The target is TFB5, a subunit of general transcription and DNA repair factor IIH.

Target sequence: MVNVHKGVLVECDPAMKQFLLYLDETMALGKKFILKDLDDTHVFILVEVVQTLQERVGKLIDQNSFTITQK

Starting binder: MSSSSSKGGPGMVIYPPGEVSEEELERLADILKTASRYAKRMSSPEIEKIVEEIFEQARAYLSGAMEFSEAFLRSIESKLERVKKIAEALQ

Co-folded model of the target and the binder:
Amino acid sequence: MVNVHKGVLVECDPAMKQFLLYLDETMALGKKFILKDLDDTHVFILVEVVQTLQERVGKLIDQNSFTITQK
Amino acid sequence: MSSSSSKGGPGMVIYPPGEVSEEELERLADILKTASRYAKRMSSPEIEKIVEEIFEQARAYLSGAMEFSEAFLRSIESKLERVKKIAEALQ
């Protein structure tokens, strides 16, 4: 009936927010996924990209943790 | 350590999905950006508390826990007006 978007609120620090904006601007996930930029720590995104985004961010976090355990 | 207040935390907090009309989302975003600007500009615990209340209500709506209504909008706008009055008094 109306233009309704199914989305997910994401809360993150400003550095992560800039990373998300970069991914959206460069279409690194294959499409624009940010429905609305709310402030420097909040964004509303398409529900279908949440899993892909978590995987991409998780790889970055794992790389940092794994670096700590290697010389 | 794993808390959301930690600087080295999990990176993102993901809330439950919600359904939001484009118009409602735009109106809410304008209010949130204005409130955030006041919180950044003013080093005031009162302003910060009220702005956090605004964001709590917004999170409830965006995550499907609260319906968009005239009462919801009036409550958030009233809180923003209170922020403006406090900011003016501190000048």

All structures and binding outcomes here are computed predictions, with no experiment behind them.

## Arginine at 13

The binder's V13, in its first strand, makes a backbone hydrogen bond with the target's E11. Does V13→R mature predicted affinity over our reference, the best design so far, which for now is the starting binder?

No, predicted affinity stays about flat, and valine stays. R13 keeps the backbone bond but forms no salt bridge with E11. The likely lesson is that this position binds through its main chain, which either residue can supply.

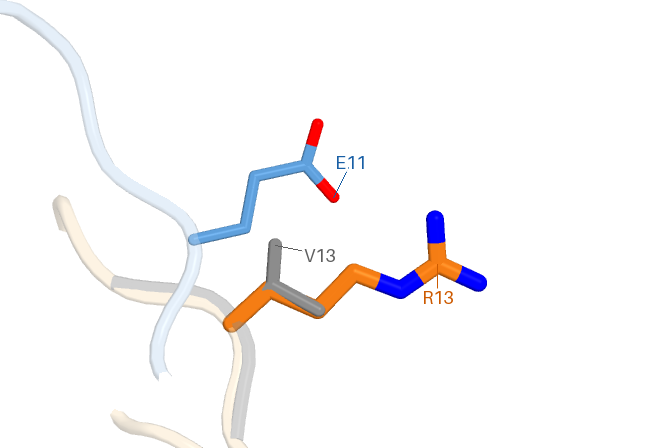
V13→R beside the target's E11, with the old side chain in gray, the new one in orange and target residues in blue. These views use one predicted model apiece and draw its polar contacts as dashes; the text follows the consensus of the predictions, so the two can differ.

## Aspartate at 26

E26, in the binder's first helix, only grazes the target's K36. Is E26→D bad news for predicted binding?

No, it's neutral news, and the reference is unchanged. The shorter acid makes a salt bridge with K36, while the binder's S36 stops packing against the target's D39. An exposed charge pair may add little, since water already satisfies both partners.

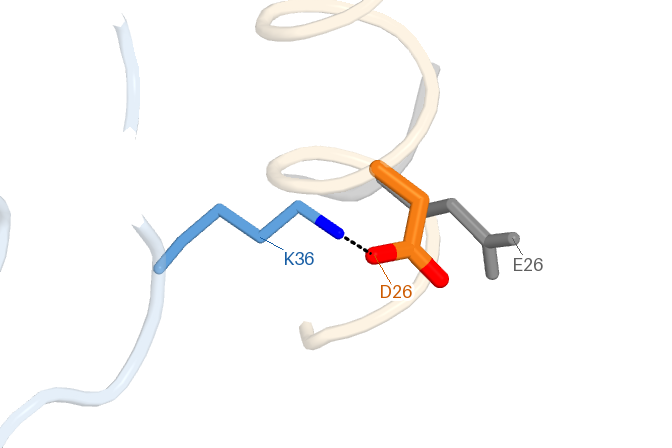
E26→D with the target's K36.

## Glutamates at 8 and 21

The binder's G8 sits in a loop with no lasting target contact, and S21, in the second strand, brushes the target's N3 and V4. Are G8→E and S21→E together predicted to be beneficial, detrimental or neutral?

Beneficial, and this mutant becomes the reference. E21 rests against the target's V2, the binder's E26 gains a salt bridge with the target's K36, and E8 still has no steady partner. The longer reach at 21 could help, but neither replacement can take the credit alone.

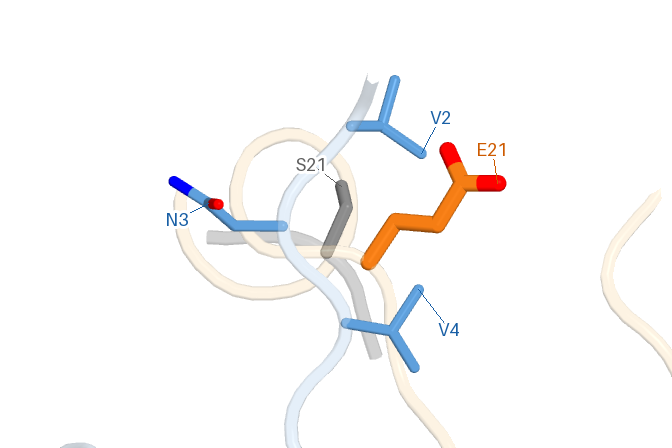
S21→E with the target's V2, N3 and V4.

## Methionine at 29

A29, in the binder's first helix, lies against the target's K36. Is the A29→M mutant predicted to bind more tightly than the reference?

No, less tightly, so alanine stays. M29 touches the target's L38 as well as K36, but farther along the helix, the binder's S36 loses its hydrogen bond and packing with the target's D39, and K40 loses its salt bridge to the target's D40. The extra bulk probably props the helix away from these partners.

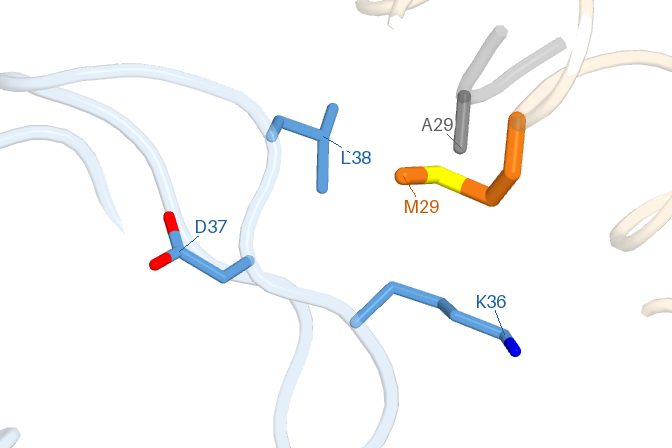
A29→M with the target's K36, D37 and L38.

## Alanine at 6, serine at 21

The binder's loop residue S6 has no steady target contact, while E21 leans on the target's V2. Does combining S6→A with E21→S enhance predicted affinity?

No, it is comparable, and the reference stands. A6 finds no partner, and S21 merely skims the target's N3, V4 and H5. The binder's P17 picks up the target's V8 and V47. Giving up the V2 contact costs nothing obvious here, which cautions against crediting the earlier gain to E21 alone.

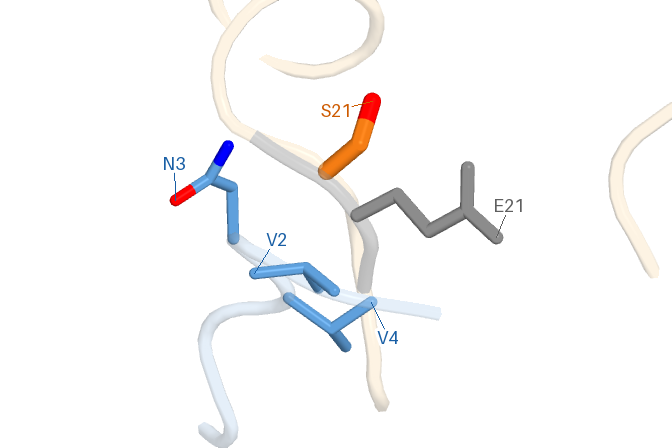
E21→S with the target's V2, N3 and V4.

## Glutamine at 25

L25, in the binder's first helix, packs against the target's K36 and F44. Would L25→Q count as affinity maturation in the model?

No, it erodes predicted affinity severely, and leucine stays. Q25 still touches F44, but leaves K36 for the target's K6 and G7 and hydrogen-bonds to the backbone of H5 and G7. Meanwhile, the binder's G18 loses its own backbone bond to G7. The amide seems to compete with the strand pairing, in a spot better suited to a hydrophobic side chain.

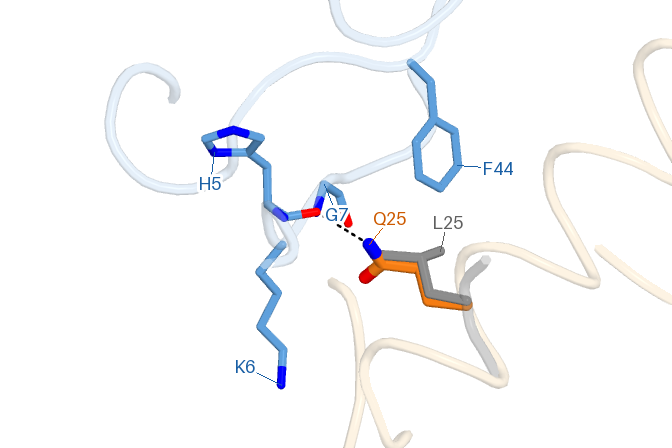
L25→Q with the target's H5, K6, G7 and F44, the old binder laid onto the new pose.

## Position 13 revisited

In the current reference, the binder's V13 still pairs with the backbone of the target's E11. Does V13→R spell trouble for predicted binding in this setting?

No, it makes little difference and is not kept. R13 holds the backbone bond and now also lies against E11, again without a salt bridge. Putting a positive charge near this acid apparently isn't enough to help.

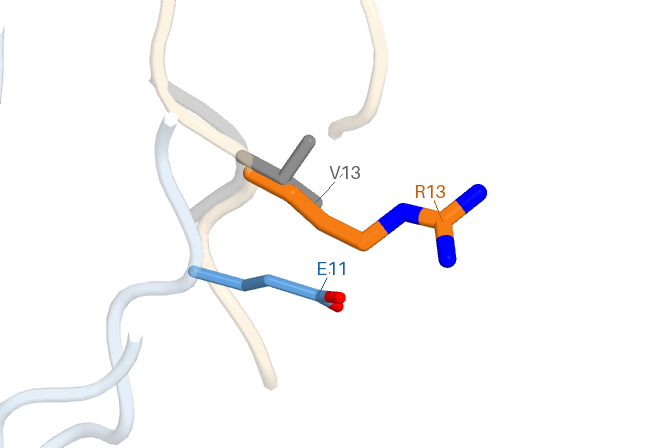
V13→R with the target's E11.

## Alanine at 18

G18, in the binder's second strand, shares a backbone hydrogen bond with the target's G7. Should we expect G18→A to help binding, hurt it or leave it alone?

It is predicted to help, and the mutant becomes the reference. A18 keeps the same bond, while R59, in the binder's second helix, gains packing and a hydrogen bond with the target's H42. Alanine allows fewer backbone conformations than glycine and may steady the strand, though its own contacts don't explain the gain.

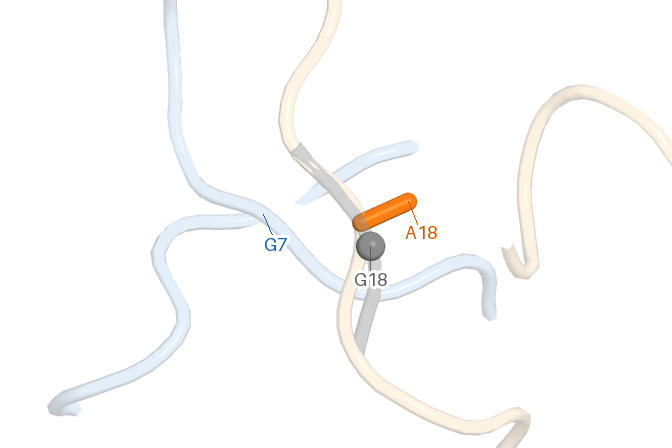
G18→A with the target's G7.

## Aromatics at 18 and 22

The binder's A18 pairs with the target's G7. E22, at the start of the first helix, bonds to the target's N3 through both backbone and side chain, and packs against N3 and H5. Do A18→F and E22→Y together tighten predicted binding?

No, they loosen it, and both are dropped. The backbone bonds survive and Y22 still rests on N3 and H5, but the side-chain bond to N3 is gone. That loss or crowding by either ring could be responsible; this mutant cannot separate them.

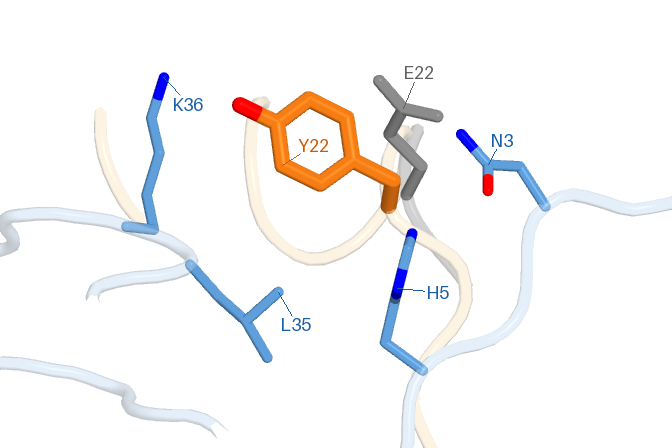
E22→Y with the target's N3, H5, L35 and K36.

## Leucine at 18

The binder's A18 meets the target through its backbone bond with G7. Does A18→L, on its own, improve on the reference's predicted affinity?

No, it is greatly diminished, so alanine stays. The G7 bond remains, but distant contacts go: the binder's K33 leaves the target's L38, F55 leaves the target's H42, and R59 loses its hydrogen bond to H42. A bulky side chain here plausibly shifts how the whole binder sits, which would also fit the phenylalanine mutant.

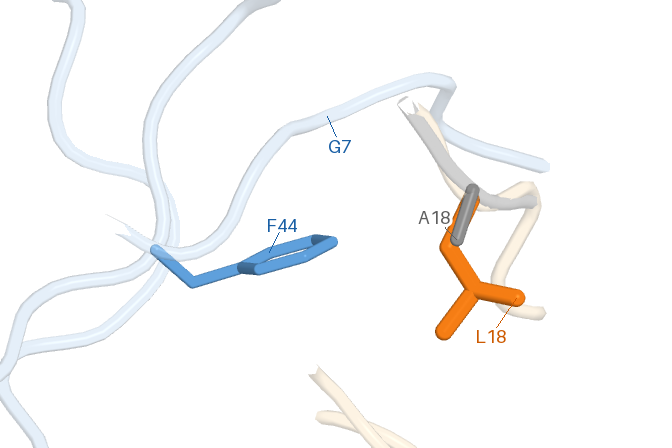
A18→L with the target's G7 and F44.

## Methionine at 22

The binder's E22 hydrogen-bonds to the target's N3 and lies against N3 and H5. Is E22→M predicted to be an affinity-maturing replacement?

No, predicted affinity is roughly level, and glutamate stays. M22 preserves the backbone bond and the packing, giving up the side-chain bond to N3. That bond therefore looks dispensable, which makes its loss a weak explanation for the result with the aromatic pair.

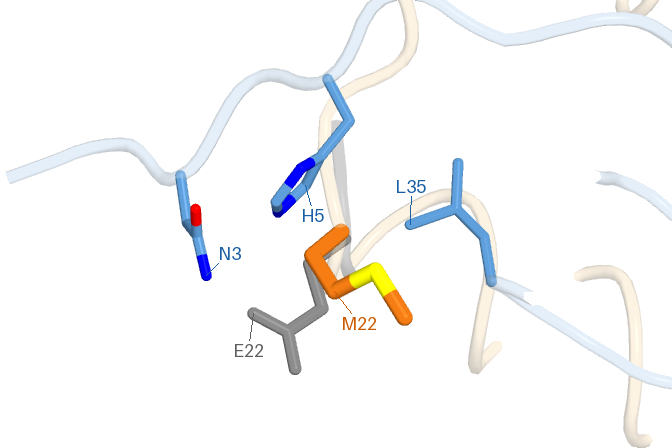
E22→M with the target's N3, H5 and L35.

## Lysine at 62

L62, in the binder's second helix, sits against the target's L9 and F44. Is L62→K bad news for modelled binding?

Yes, it suffers badly, and the mutant is dropped. The prediction cannot place this binder on the target with confidence, so there are no new contacts to trust. Presumably the cost comes from pushing a charge onto a hydrophobic patch, where it would shed water without finding a partner.

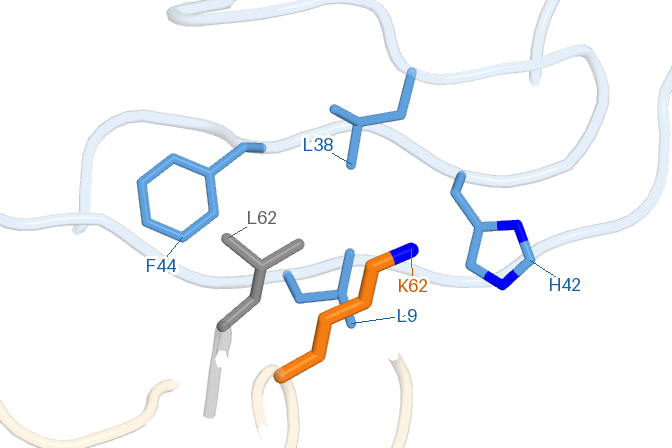
L62→K with the target's L9, L38, H42 and F44, the mutant laid onto the earlier design's pose.

## Alanine at 21, lysine at 62

The binder's E21 touches the target's V2, and L62 covers the target's L9 and F44. Is the predicted effect of E21→A plus L62→K beneficial, detrimental or neutral?

Strongly detrimental, so neither is kept. A21 hardly reaches the target. K62 retains L9 but loses F44, and the binder's F55 comes away from the target's D39 and H42. Lysine is the likelier culprit, because it caused a large predicted loss by itself.

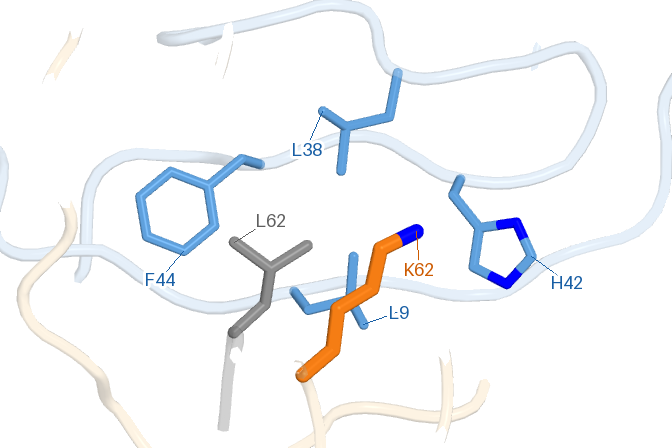
L62→K with the target's L9, L38, H42 and F44.

## Leucine at 18, arginine at 22

The binder's A18 pairs with the target's G7, while E22 engages the target's N3 and H5. Is a mutant carrying A18→L and E22→R predicted to hold on more tightly than the reference?

No, far less tightly, and the reference stands. Both backbone bonds persist, though R22 lacks the side-chain bond to N3. The binder's L25 loses the target's K36 and F44, and L32 loses the target's L38. Leucine at 18 was already very costly alone, so arginine need not be to blame, but it offers no rescue.

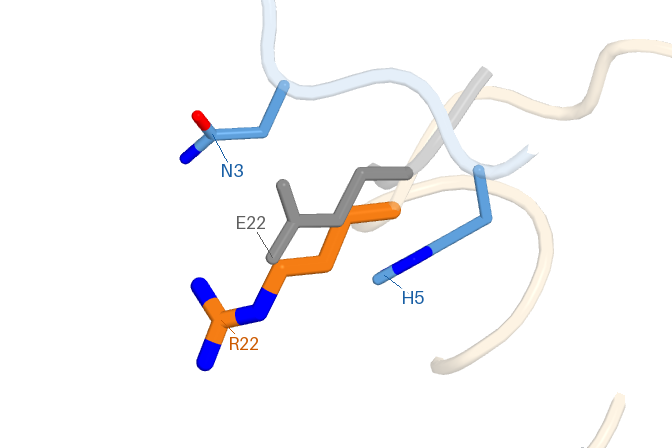
E22→R with the target's N3 and H5, the old binder laid onto the new pose.

## Alanine at 14

I14, in the binder's first strand, packs against the target's V10. Does I14→A enhance computed affinity?

No, it diminishes it, and isoleucine stays. A14 makes only glancing contact with the target's V8, L9, V10, V50 and Q54, and the binder's M12 loses the target's M16. A methyl group is probably too small to fill this largely hydrophobic space.

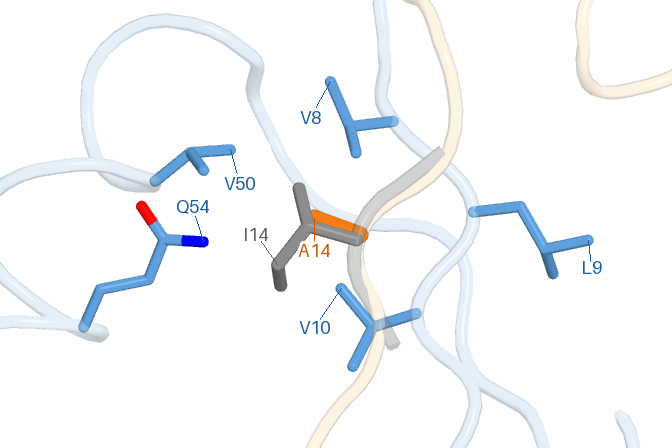
I14→A with the target's V8, L9, V10, V50 and Q54.

## Tryptophan at 55

F55, in the binder's second helix, rests on the target's D39 and H42. Would F55→W mature affinity in the prediction?

Yes, predicted affinity rises, and this mutant becomes the reference. W55 keeps both partners and extends to the target's L38. There are trades: the binder's L32 gives up L38 and R59 gives up H42, while E26 gains packing on the target's K36. The broader ring likely covers this patch well enough to outweigh the losses.

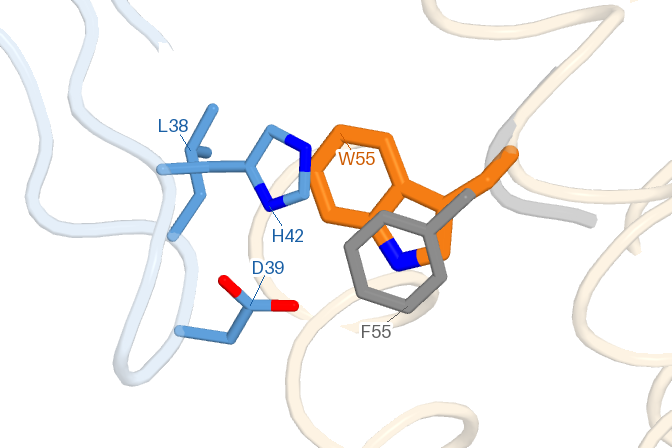
F55→W with the target's L38, D39 and H42.

## Arginine at 33

K33, in the binder's first helix, hydrogen-bonds to the backbone of the target's D37 and packs against L38. Is K33→R a setback for predicted binding?

No, it is about neutral, and lysine stays. R33 loses the hydrogen bond and only brushes L38. Those contacts seem to contribute little, perhaps because a long, flexible side chain pays a price for being held still.

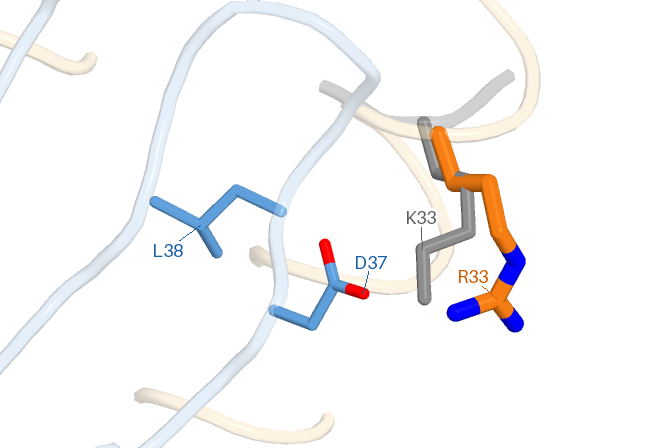
K33→R with the target's D37 and L38.

## Position 26 revisited

The binder's E26 now both packs against the target's K36 and forms a salt bridge with it. Would we call the predicted effect of E26→D beneficial, detrimental or neutral?

Neutral, so glutamate stays. D26 keeps the salt bridge without the packing. As before, the length of this acid appears to matter little.

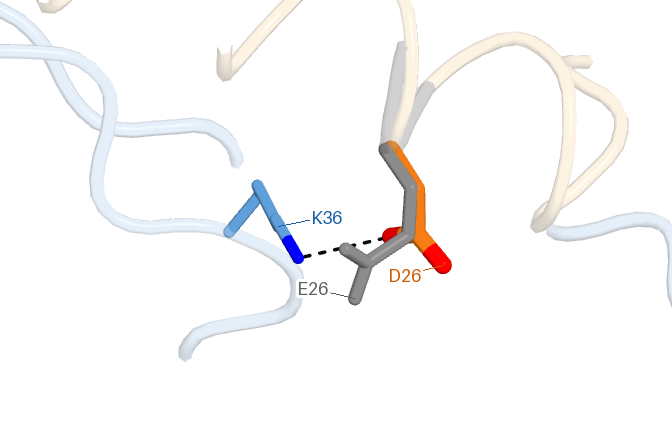
E26→D with the target's K36, the old binder laid onto the new pose.

## What TFB5 wants from a binder

The best design carries G8→E, S21→E, G18→A and F55→W. Its modelled interface is confident, and it is predicted to bind far better than the starting binder.

Final binder: MSSSSSKEGPGMVIYPPAEVEEEELERLADILKTASRYAKRMSSPEIEKIVEEIWEQARAYLSGAMEFSEAFLRSIESKLERVKKIAEALQ

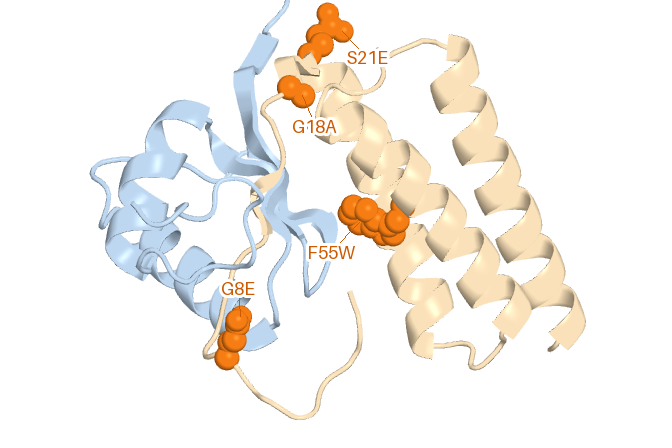
The whole final complex, with the target in pale blue, the binder in pale orange and side chains that differ from the start as orange spheres.

The predictions favor a binder that pairs its backbone with the target's N3, H5, G7, L9 and E11, using positions 22, 20, 18, 15 and 13. Around that pairing they favor hydrophobic side chains: isoleucine at 14 against the target's V10, leucines at 25 and 62 against its F44, and tryptophan at 55 across its L38, D39 and H42. The binder's M12 also sits among hydrophobic target residues, though it was never varied.

Small residues suit binder positions 18 and 29, with alanine the best of those tried at each. Positions 13, 22, 26 and 33 tolerate the single replacements tested, and the glutamates at 8 and 21 are supported only as a pair.

What the predictions disfavor is bulk at 18 or 29, trimming 14 to alanine, and a polar or charged side chain at 25 or 62. A new local contact is a poor bargain if it unseats the rest of the interface.